# Mutations in a minibinder against a response regulator

The target was a response regulator from the Rhizobium/Agrobacterium group.

Target sequence: MRLLIVEDEVDVALTIEDVALGLGFEVVGIATNMQEALEIAPETEIALVDLRLADGITGPAIARALVAGWNIGVVFVTGSPELNEEVDGLLTIEKPATPDVVKAALQAAAKWRRSHAHA

Starting minibinder sequence: SEEEEVKRVFKEVEEAAKKIERAKSIEELKRMYERFLDALEELERVVKEPELAKKISKFIDIRRKEFPKVVPRRRMELLEELKRENQ

Backbone model:
């Protein structure tokens, strides 16, 4: 299953990628903002999106665009656990996320994608 | 700073990789692959922090294994597209 990582911190992005590859996901790209995420979205089935990026708390807007445009299964990550109330009804995990937490989040996103995708 | 330089070069790697996969000519494919390899070398050089360097090294190793498969596949797709256009 094809994963997009939306994260502007290289260390965090590569940690997530390592876990995802170890679980058998294909990482189709690492994006740092809305424009980059939208460029990769056509190749994407699920996404792990940081709530806070270099340009602010733009993760929710990115997630809405990915879901609306391509029916992408989205899970959020946050370094701010107090912000992990249900955001747009999507699952949020805390940083630093352990491999097991990342695995569970990616599997939930994959399940959502399989349930809502027609192509 | 090291963080900013790593981020800049990492972006160059990712941009080159996207352009390889979506190259519209053999010439663009070759040019982007050369830039991709150059960017991987630069990424290795600019990272100094030991823990990040380990993650970057693994990232580079994965890309070095992947792109020998990606580049020939894209080249074949382009050659087939060119044949259809010239028929």
């Amino acid at each position: 299953m094809r994963l997009l990582i939306v994260e502007d911190e290289v260390d965090v992005a590569l940690t997530i990628e390592d876990v995802a590859l170890g679980l058998g996901f294909e990482v189709v790209g690492i994006a740092t903002n809305m424009q980059e995420a939208l460029e990769i979205a056509p190749e994407t089935e699920i996404a792990l999106v940081d709530l806070r990026l270099a340009d602010g708390i733009t993760g929710p807007a990115i997630a809405r665009a990915l879901v609306a445009g391509w029916n992408i299964g989205v899970v959020f990550v946050t370094g701010s656990p107090e912000l992990n109330e249900e955001v747009d009804g999507l699952l949020t995990i805390e940083k630093p996320a352990t491999p097991d937490v990342v695995k569970a989040a990616l599997q939930a996103a994959a399940k959502w994608r399989r349930s809502h995708a027609h192509a | 700073s090291e963080e900013e330089e790593v981020k800049r070069v990492f972006k160059e790697v990712e941009e080159a990789a996207k352009k390889i996969e979506r190259a519209k000519s053999i010439e663009e494919l070759k040019r982007m692959y050369e830039r991709f390899l150059d960017a991987l070398e630069e990424l290795e050089r600019v990272v100094k922090e030991p823990e990040l360097a380990k993650k970057i090294s693994k990232f580079i190793d994965i890309r070095r294994k992947e792109f020998p498969k990606v580049v020939p596949r894209r080249r074949m797709e382009l050659l087939e597209e060119l044949k259809r256009e010239n028929q």

All structures and outcomes were computed predictions, and none was measured in an assay.

## 1. R63→E

R63→E, in binder helix 3, was disfavored by the calculation relative to the starting design. R63 had formed a salt bridge with target E17, whereas the variant had no reliable pose. Glutamate presumably replaced that attraction with repulsion between acidic side chains.

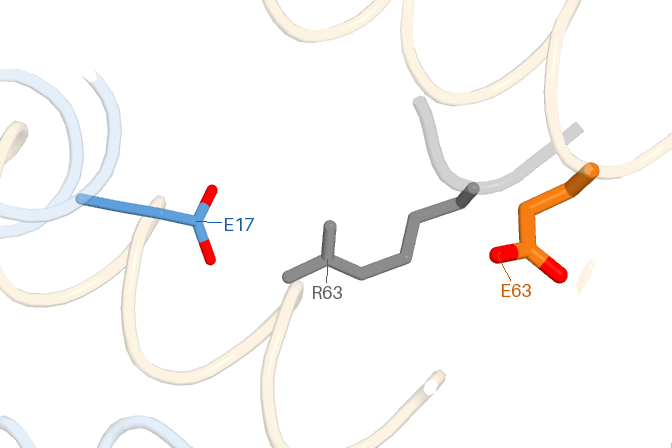
R63→E near target E17, with the variant overlaid on the earlier pose, the old side chain in gray, the new one in orange and the target residue in blue. Throughout, dashed lines are the polar contacts of just the one model drawn; a bond that most other predictions lack is treated as absent in the text.

## 2. E15→R/F59→W

The calculation disfavored E15→R/F59→W against the start. In helix 1, binder E15 had lain near the like-charged target E36 and E39, while F59 in helix 3 had rested against target L14. The variant could not be placed with confidence. The bulk of tryptophan may have outweighed any relief from charge repulsion, but neither mutation was tested alone.

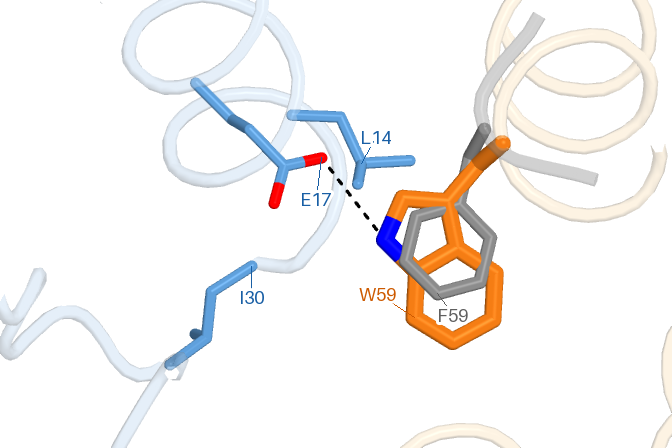
F59→W beside target L14, E17 and I30.

## 3. R22→Q/R63→V

Also made on the starting design, R22→Q/R63→V was disfavored. Binder R22, in helix 1, had hydrogen-bonded to the backbone of target E39 and paired with target E43, and R63 had paired with target E17. No dependable pose emerged, possibly because neutral side chains could not sustain these salt bridges.

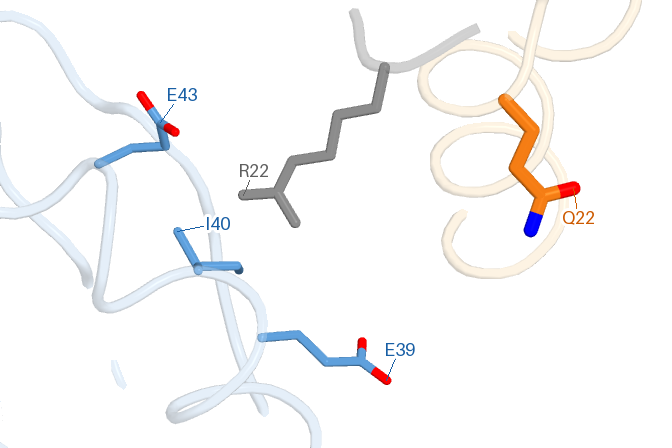
R22→Q overlaid on the earlier pose, with target E39, I40 and E43.

## 4. K18→R

K18→R, in helix 1, was favored by the calculation and became the best design so far. Arginine kept the salt bridge that lysine had made with target E39 and added packing against target I40. Its longer side chain and flat guanidinium group probably suited a site where an acid adjoined a hydrophobic residue.

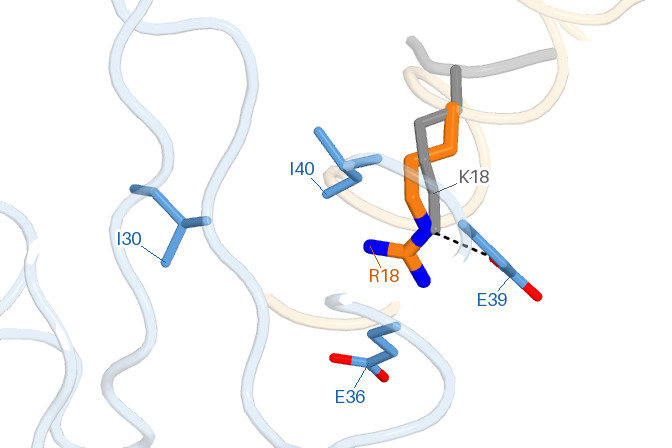
K18→R with target I30, E36, E39 and I40.

## 5. R22→K/K58→R

Adding R22→K/K58→R to the K18→R design made no appreciable difference, and the pair was not kept. Binder R22 had hydrogen-bonded to the backbone of target E39, which K22 only grazed. In helix 3, R58 preserved the salt bridge from K58 to target D18. Retaining positive charge at both positions may have been sufficient in this background.

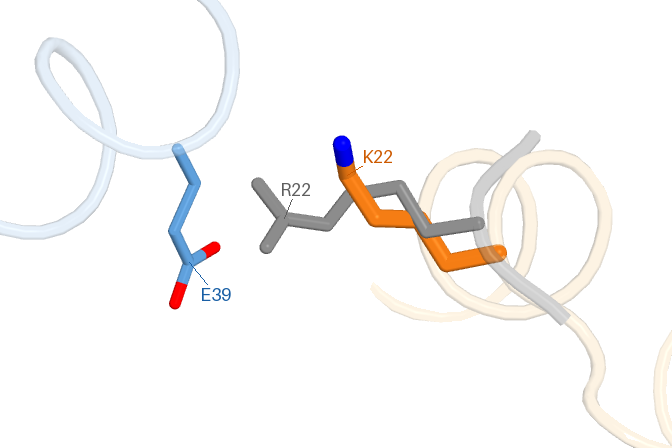
R22→K next to target E39.

## 6. F10→L/L52→S

The calculation strongly disfavored F10→L/L52→S relative to the K18→R design. F10, in binder helix 1, had packed against a hydrophobic patch of target V10, L14 and I30, and L52, in helix 3, had leaned on target D11. With both side chains made smaller, the pose became uncertain. Lost packing was a likely cause, although the pair did not separate the two contributions.

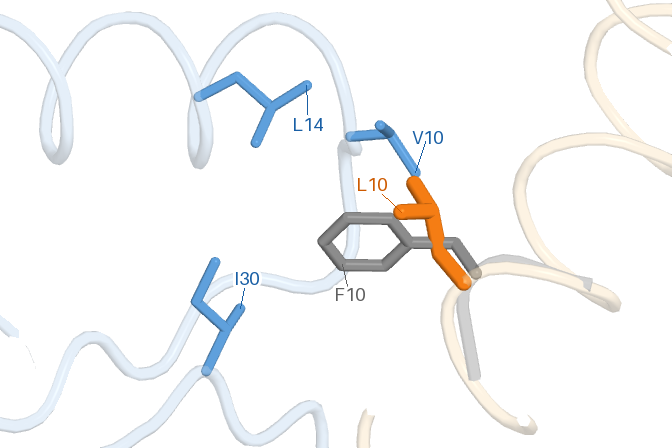
F10→L superimposed on the earlier pose, with target V10, L14 and I30.

## 7. E14→F/K58→Y

E14→F/K58→Y was disfavored against the best design so far. In helix 1, binder E14 had hydrogen-bonded to the backbone of target I30, whereas F14 packed against target V27, G29 and I30. Y58 only brushed target D18, the former salt-bridge partner of K58.

Elsewhere, binder K7 gained packing on target V10, and K7 and R18 gained hydrogen bonds to the target backbone at D8 and V28, respectively. However, target E39 lost its salt bridge with R18 and its hydrogen bond with R22. The new contacts apparently did not repay the polar ones given up.

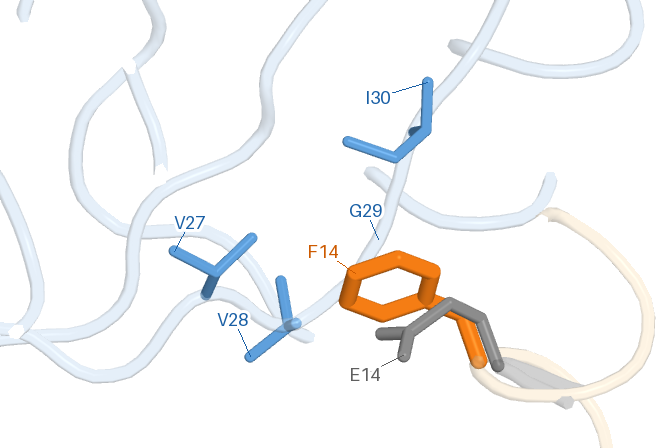
E14→F with target V27, V28, G29 and I30, the old binder overlaid on the new pose.

## 8. F10→A

On the K18→R design, F10→A was strongly disfavored. The phenyl ring had covered target V10, L14 and I30, and without it the binder had no well-defined placement. A methyl group was probably too small to span this patch. As a single mutation, it showed that position 10 mattered independently of L52.

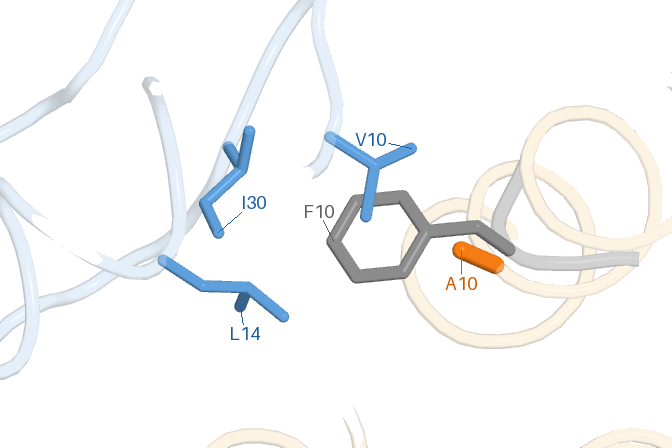
F10→A laid over the earlier pose, facing target V10, L14 and I30.

## 9. L52→D

The calculation strongly disfavored L52→D in the same background. Binder L52 had packed against target D11, and the aspartate variant yielded no trustworthy pose. Leucine could lie beside that acid without repelling it, whereas aspartate likely both reduced the packing surface and brought negative charges together.

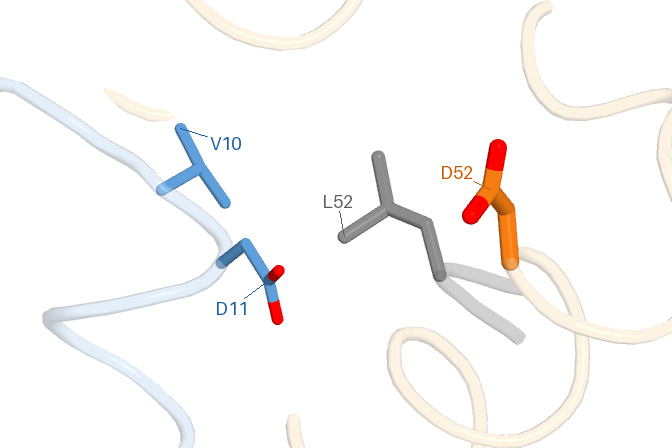
L52→D overlaid on the earlier pose, near target V10 and D11.

## 10. F10→M

F10→M was strongly disfavored compared with the K18→R design. The contacts of binder F10 with target V10, L14 and I30 gave way to an uncertain arrangement. Because methionine is itself fairly large and nonpolar, the result suggested that the patch needed the broad, rigid shape of the ring as well as its hydrophobicity.

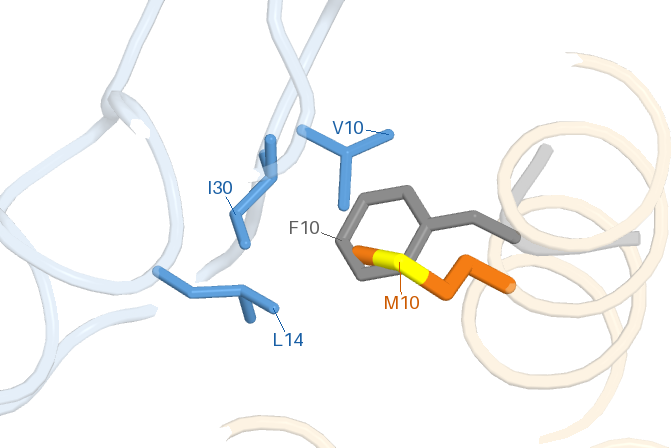
F10→M beside target V10, L14 and I30.

## 11. R63→E

Repeated on the K18→R design, R63→E was strongly disfavored. Binder R63 had again been paired with target E17, and reversing its charge again left the pose unresolved. The added packing from R18 in helix 1 evidently could not offset an acid facing an acid at helix 3.

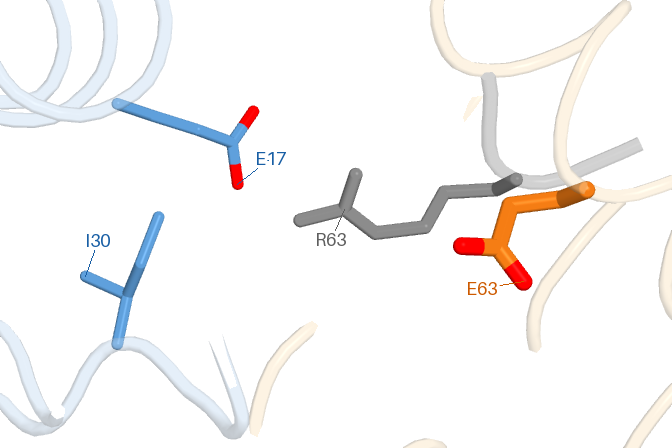
R63→E superimposed on the earlier pose, with target E17 and I30.

## 12. K7→W

The calculation strongly disfavored K7→W, in helix 1, against the best design so far. Binder K7 had made only glancing contact with target D8 and V10, yet the variant could not be positioned reliably. Those light contacts did not explain so large an effect. The bulky indole may have fitted poorly, or the positive charge may have been useful near the target's acidic loop.

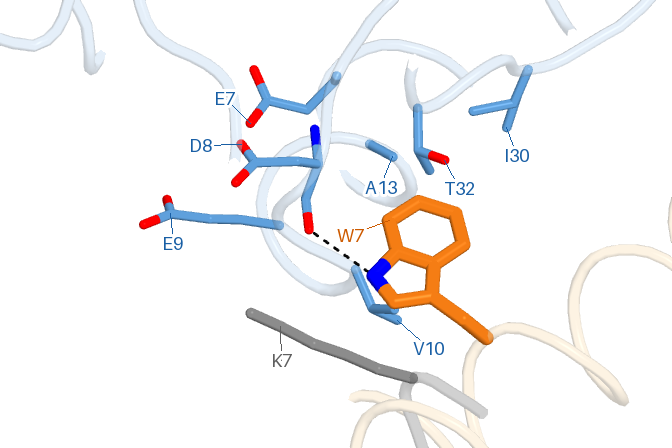
K7→W among target E7, D8, E9, V10, A13, I30 and T32.

## 13. K7→Y/E14→H

K7→Y/E14→H was disfavored, leaving K18→R as the best design so far. Where K7 had made little contact, binder Y7 hydrogen-bonded to the backbone of target E7 and packed against target E7, D8, V10, I30 and T32. H14 exchanged the hydrogen bond to the target I30 backbone for one to target E17, and lay against target V27 and I30.

The pose shifted. Binder E3 replaced V6 against target V10, R22 packed on target E43, and E15 moved away from target E36. Binder R18, however, lost its salt bridge with target E39, and binder E21 approached the like-charged target E26. These costs may have outweighed the broader aromatic packing.

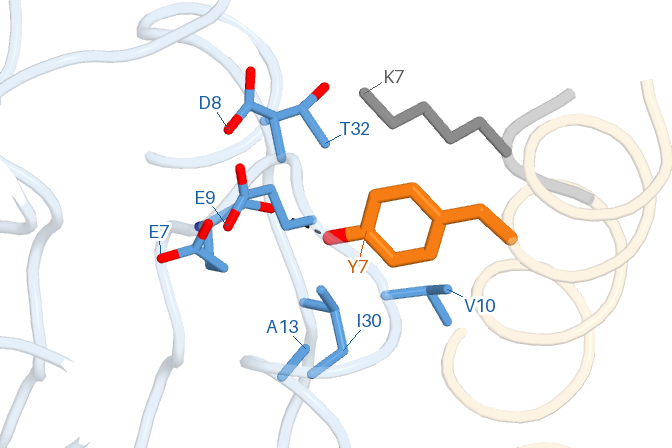
K7→Y among target E7, D8, E9, V10, A13, I30 and T32.

## 14. K11→R/E66→Q

The calculation favored K11→R/E66→Q, and both mutations were carried forward with K18→R. In helix 1, binder R11 retained the salt bridge of K11 with target E36 and added packing on target T32. Binder E15 also no longer sat close to target E36.

Position 66, in helix 3, had no consistent target contact before or after. The contacts therefore pointed toward R11, but removing a negative charge could also have helped against this acidic target, and neither mutation was isolated.

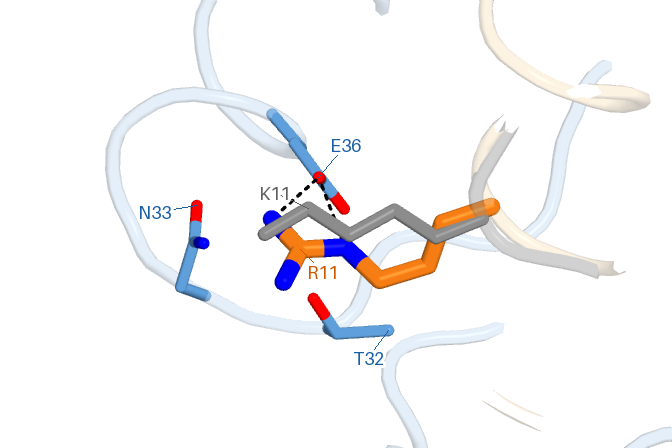
K11→R with target T32, N33 and E36.

## 15. F59→K

Made on the K11→R/K18→R/E66→Q design, F59→K was strongly disfavored. Binder F59 had packed against target L14, and the lysine variant had no credible pose. Although target E17 and D18 were nearby, positive charge seemed a poor substitute for nonpolar contact with the leucine.

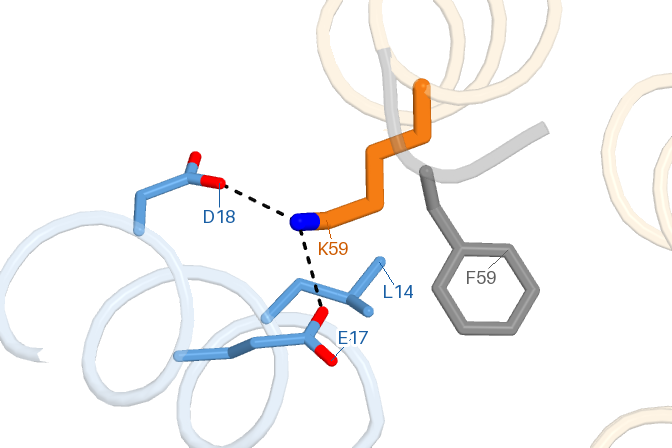
F59→K near target L14, E17 and D18.

## 16. L52→R/F59→N

In the same background, the calculation strongly disfavored L52→R/F59→N. Binder L52 and F59 had rested on target D11 and L14, respectively, and replacing both left the placement in doubt. Arginine could in principle have paired with D11, but any such benefit was apparently outweighed by the loss of nonpolar packing along helix 3.

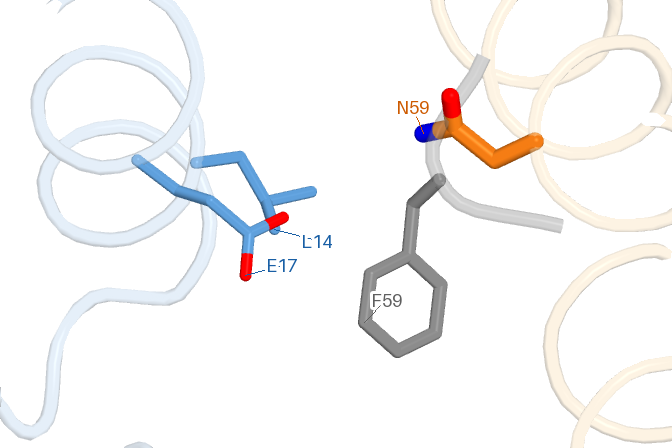
F59→N laid over the earlier pose, with target L14 and E17.

## 17. E21→R

E21→R, in helix 1, was strongly favored and joined K11→R/K18→R/E66→Q in the best design so far. Binder E21 had made no lasting target contact. R21 formed a salt bridge with target E26, hydrogen-bonded to the backbone of target V28 and packed against target V28 and I40. Arginine probably suited this site because it supplied charge, hydrogen-bond donors and a long packing surface together.

Nearby, binder E14 gained packing on target I30, R18 packed against target E39, and K19 formed a salt bridge with that same glutamate. In exchange, binder V6 and K55 lost their packing on target V10 and L14, respectively, and K7 lost a salt bridge with target D8.

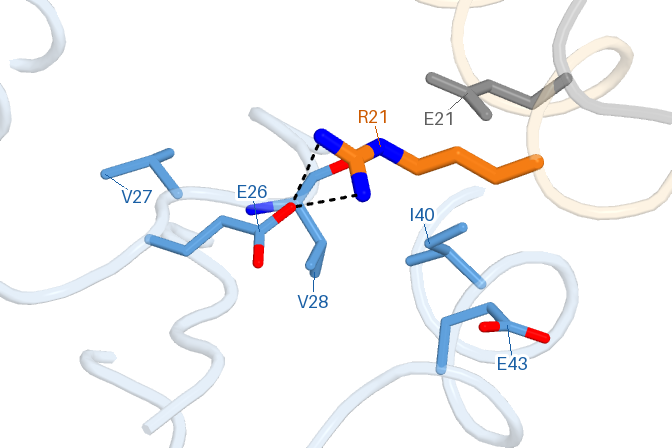
E21→R with target E26, V27, V28, I40 and E43.

## 18. R22→K

With R21 in place, R22→K was disfavored and was not kept. Binder R22 had packed against target P42 and E43 and formed a salt bridge with E43, whereas K22 paired with target E39. Salt bridges from binder K19 to target E39, and from binder R21 and R73 to target E26, were lost, although K55 regained packing on target L14.

The same mutation had been tolerated alongside K58→R in variant 5, where R22 was less engaged. Arginine's reach may have mattered more once it lay against P42 and E43.

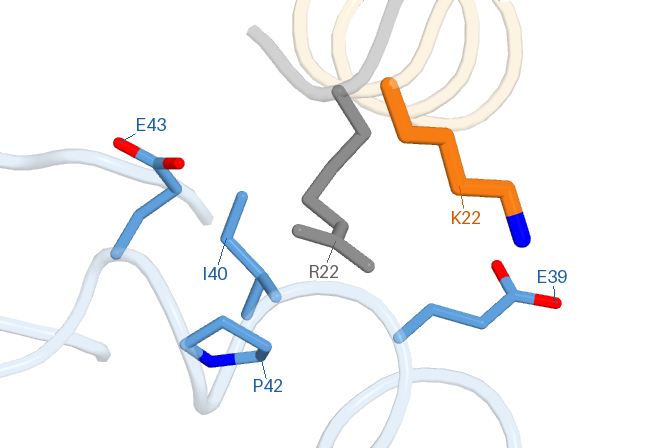
R22→K beside target E39, I40, P42 and E43.

## 19. E14→F/K58→Y

The calculation strongly disfavored E14→F/K58→Y on the design carrying R21. Binder E14 had packed against target I30 and hydrogen-bonded to its backbone, and K58 had both packed and formed a salt bridge with target D18. Unlike variant 7, this one gave no reliable pose. Loss of the polar contacts was again a plausible cause, but it could not be assigned to either mutation alone.

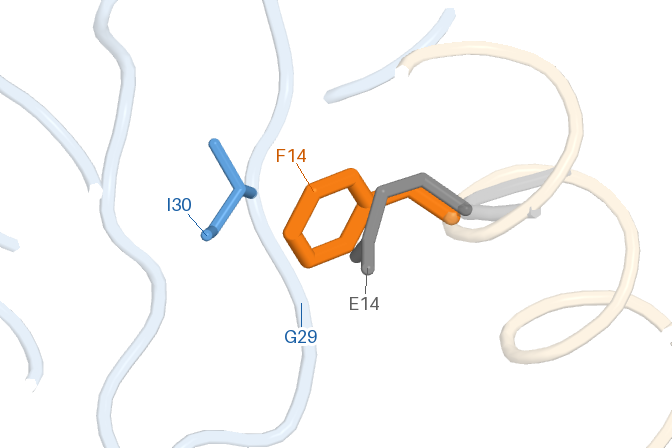
E14→F overlaid on the earlier pose, with target G29 and I30.

## Final design and what the predictions favored

The best design overall was variant 17, which carried K11→R/K18→R/E21→R/E66→Q. It was strongly favored over the start, and its interface was predicted with confidence.

Final sequence: SEEEEVKRVFREVEEAARKIRRAKSIEELKRMYERFLDALEELERVVKEPELAKKISKFIDIRRKQFPKVVPRRRMELLEELKRENQ

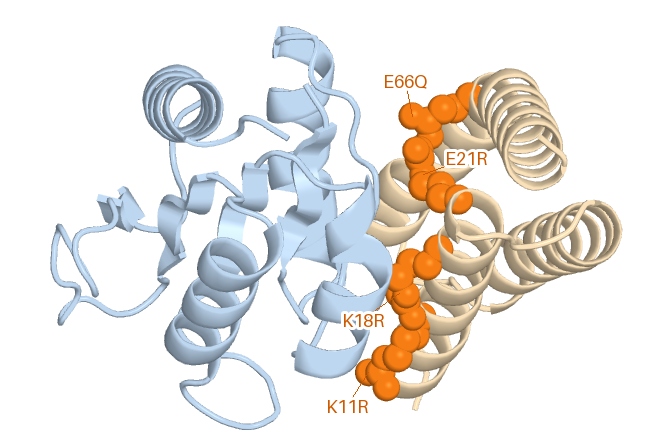
The final complex, with the target in pale blue, the binder in pale orange and the side chains of K11→R/K18→R/E21→R/E66→Q as orange spheres.

The predictions favored a binder with a hydrophobic center surrounded by positive charge. Binder F10 covered target V10, L14 and I30, while F59, L52 and I62 packed against target L14, D11 and L21, respectively. Phenylalanine was preferred at positions 10 and 59 and leucine at 52, since every variant that replaced them was disfavored. I62 was not varied.

Along helix 1, the calculation favored arginine where it could reach an acid and also pack nearby. Binder R11, R18, R21 and R22 paired with target E36, E39, E26 and E43, respectively, and single mutations supported the choice at 18, 21 and 22. Along helix 3, binder K55, K58, R63 and R73 paired with target D11, D18, E17 and E26, although K55 and R73 were never mutated. Binder E14 supplied a hydrogen bond to the target I30 backbone and was replaced only in paired mutations, all disfavored.

The predictions argued against acids at binder positions 52 and 63, smaller or more flexible side chains at 10, lysine at 59 and tryptophan at 7. They also disfavored variants that gained aromatic packing while giving up salt bridges. The favored variants kept the hydrophobic center and extended basic side chains toward the acidic target residues around it.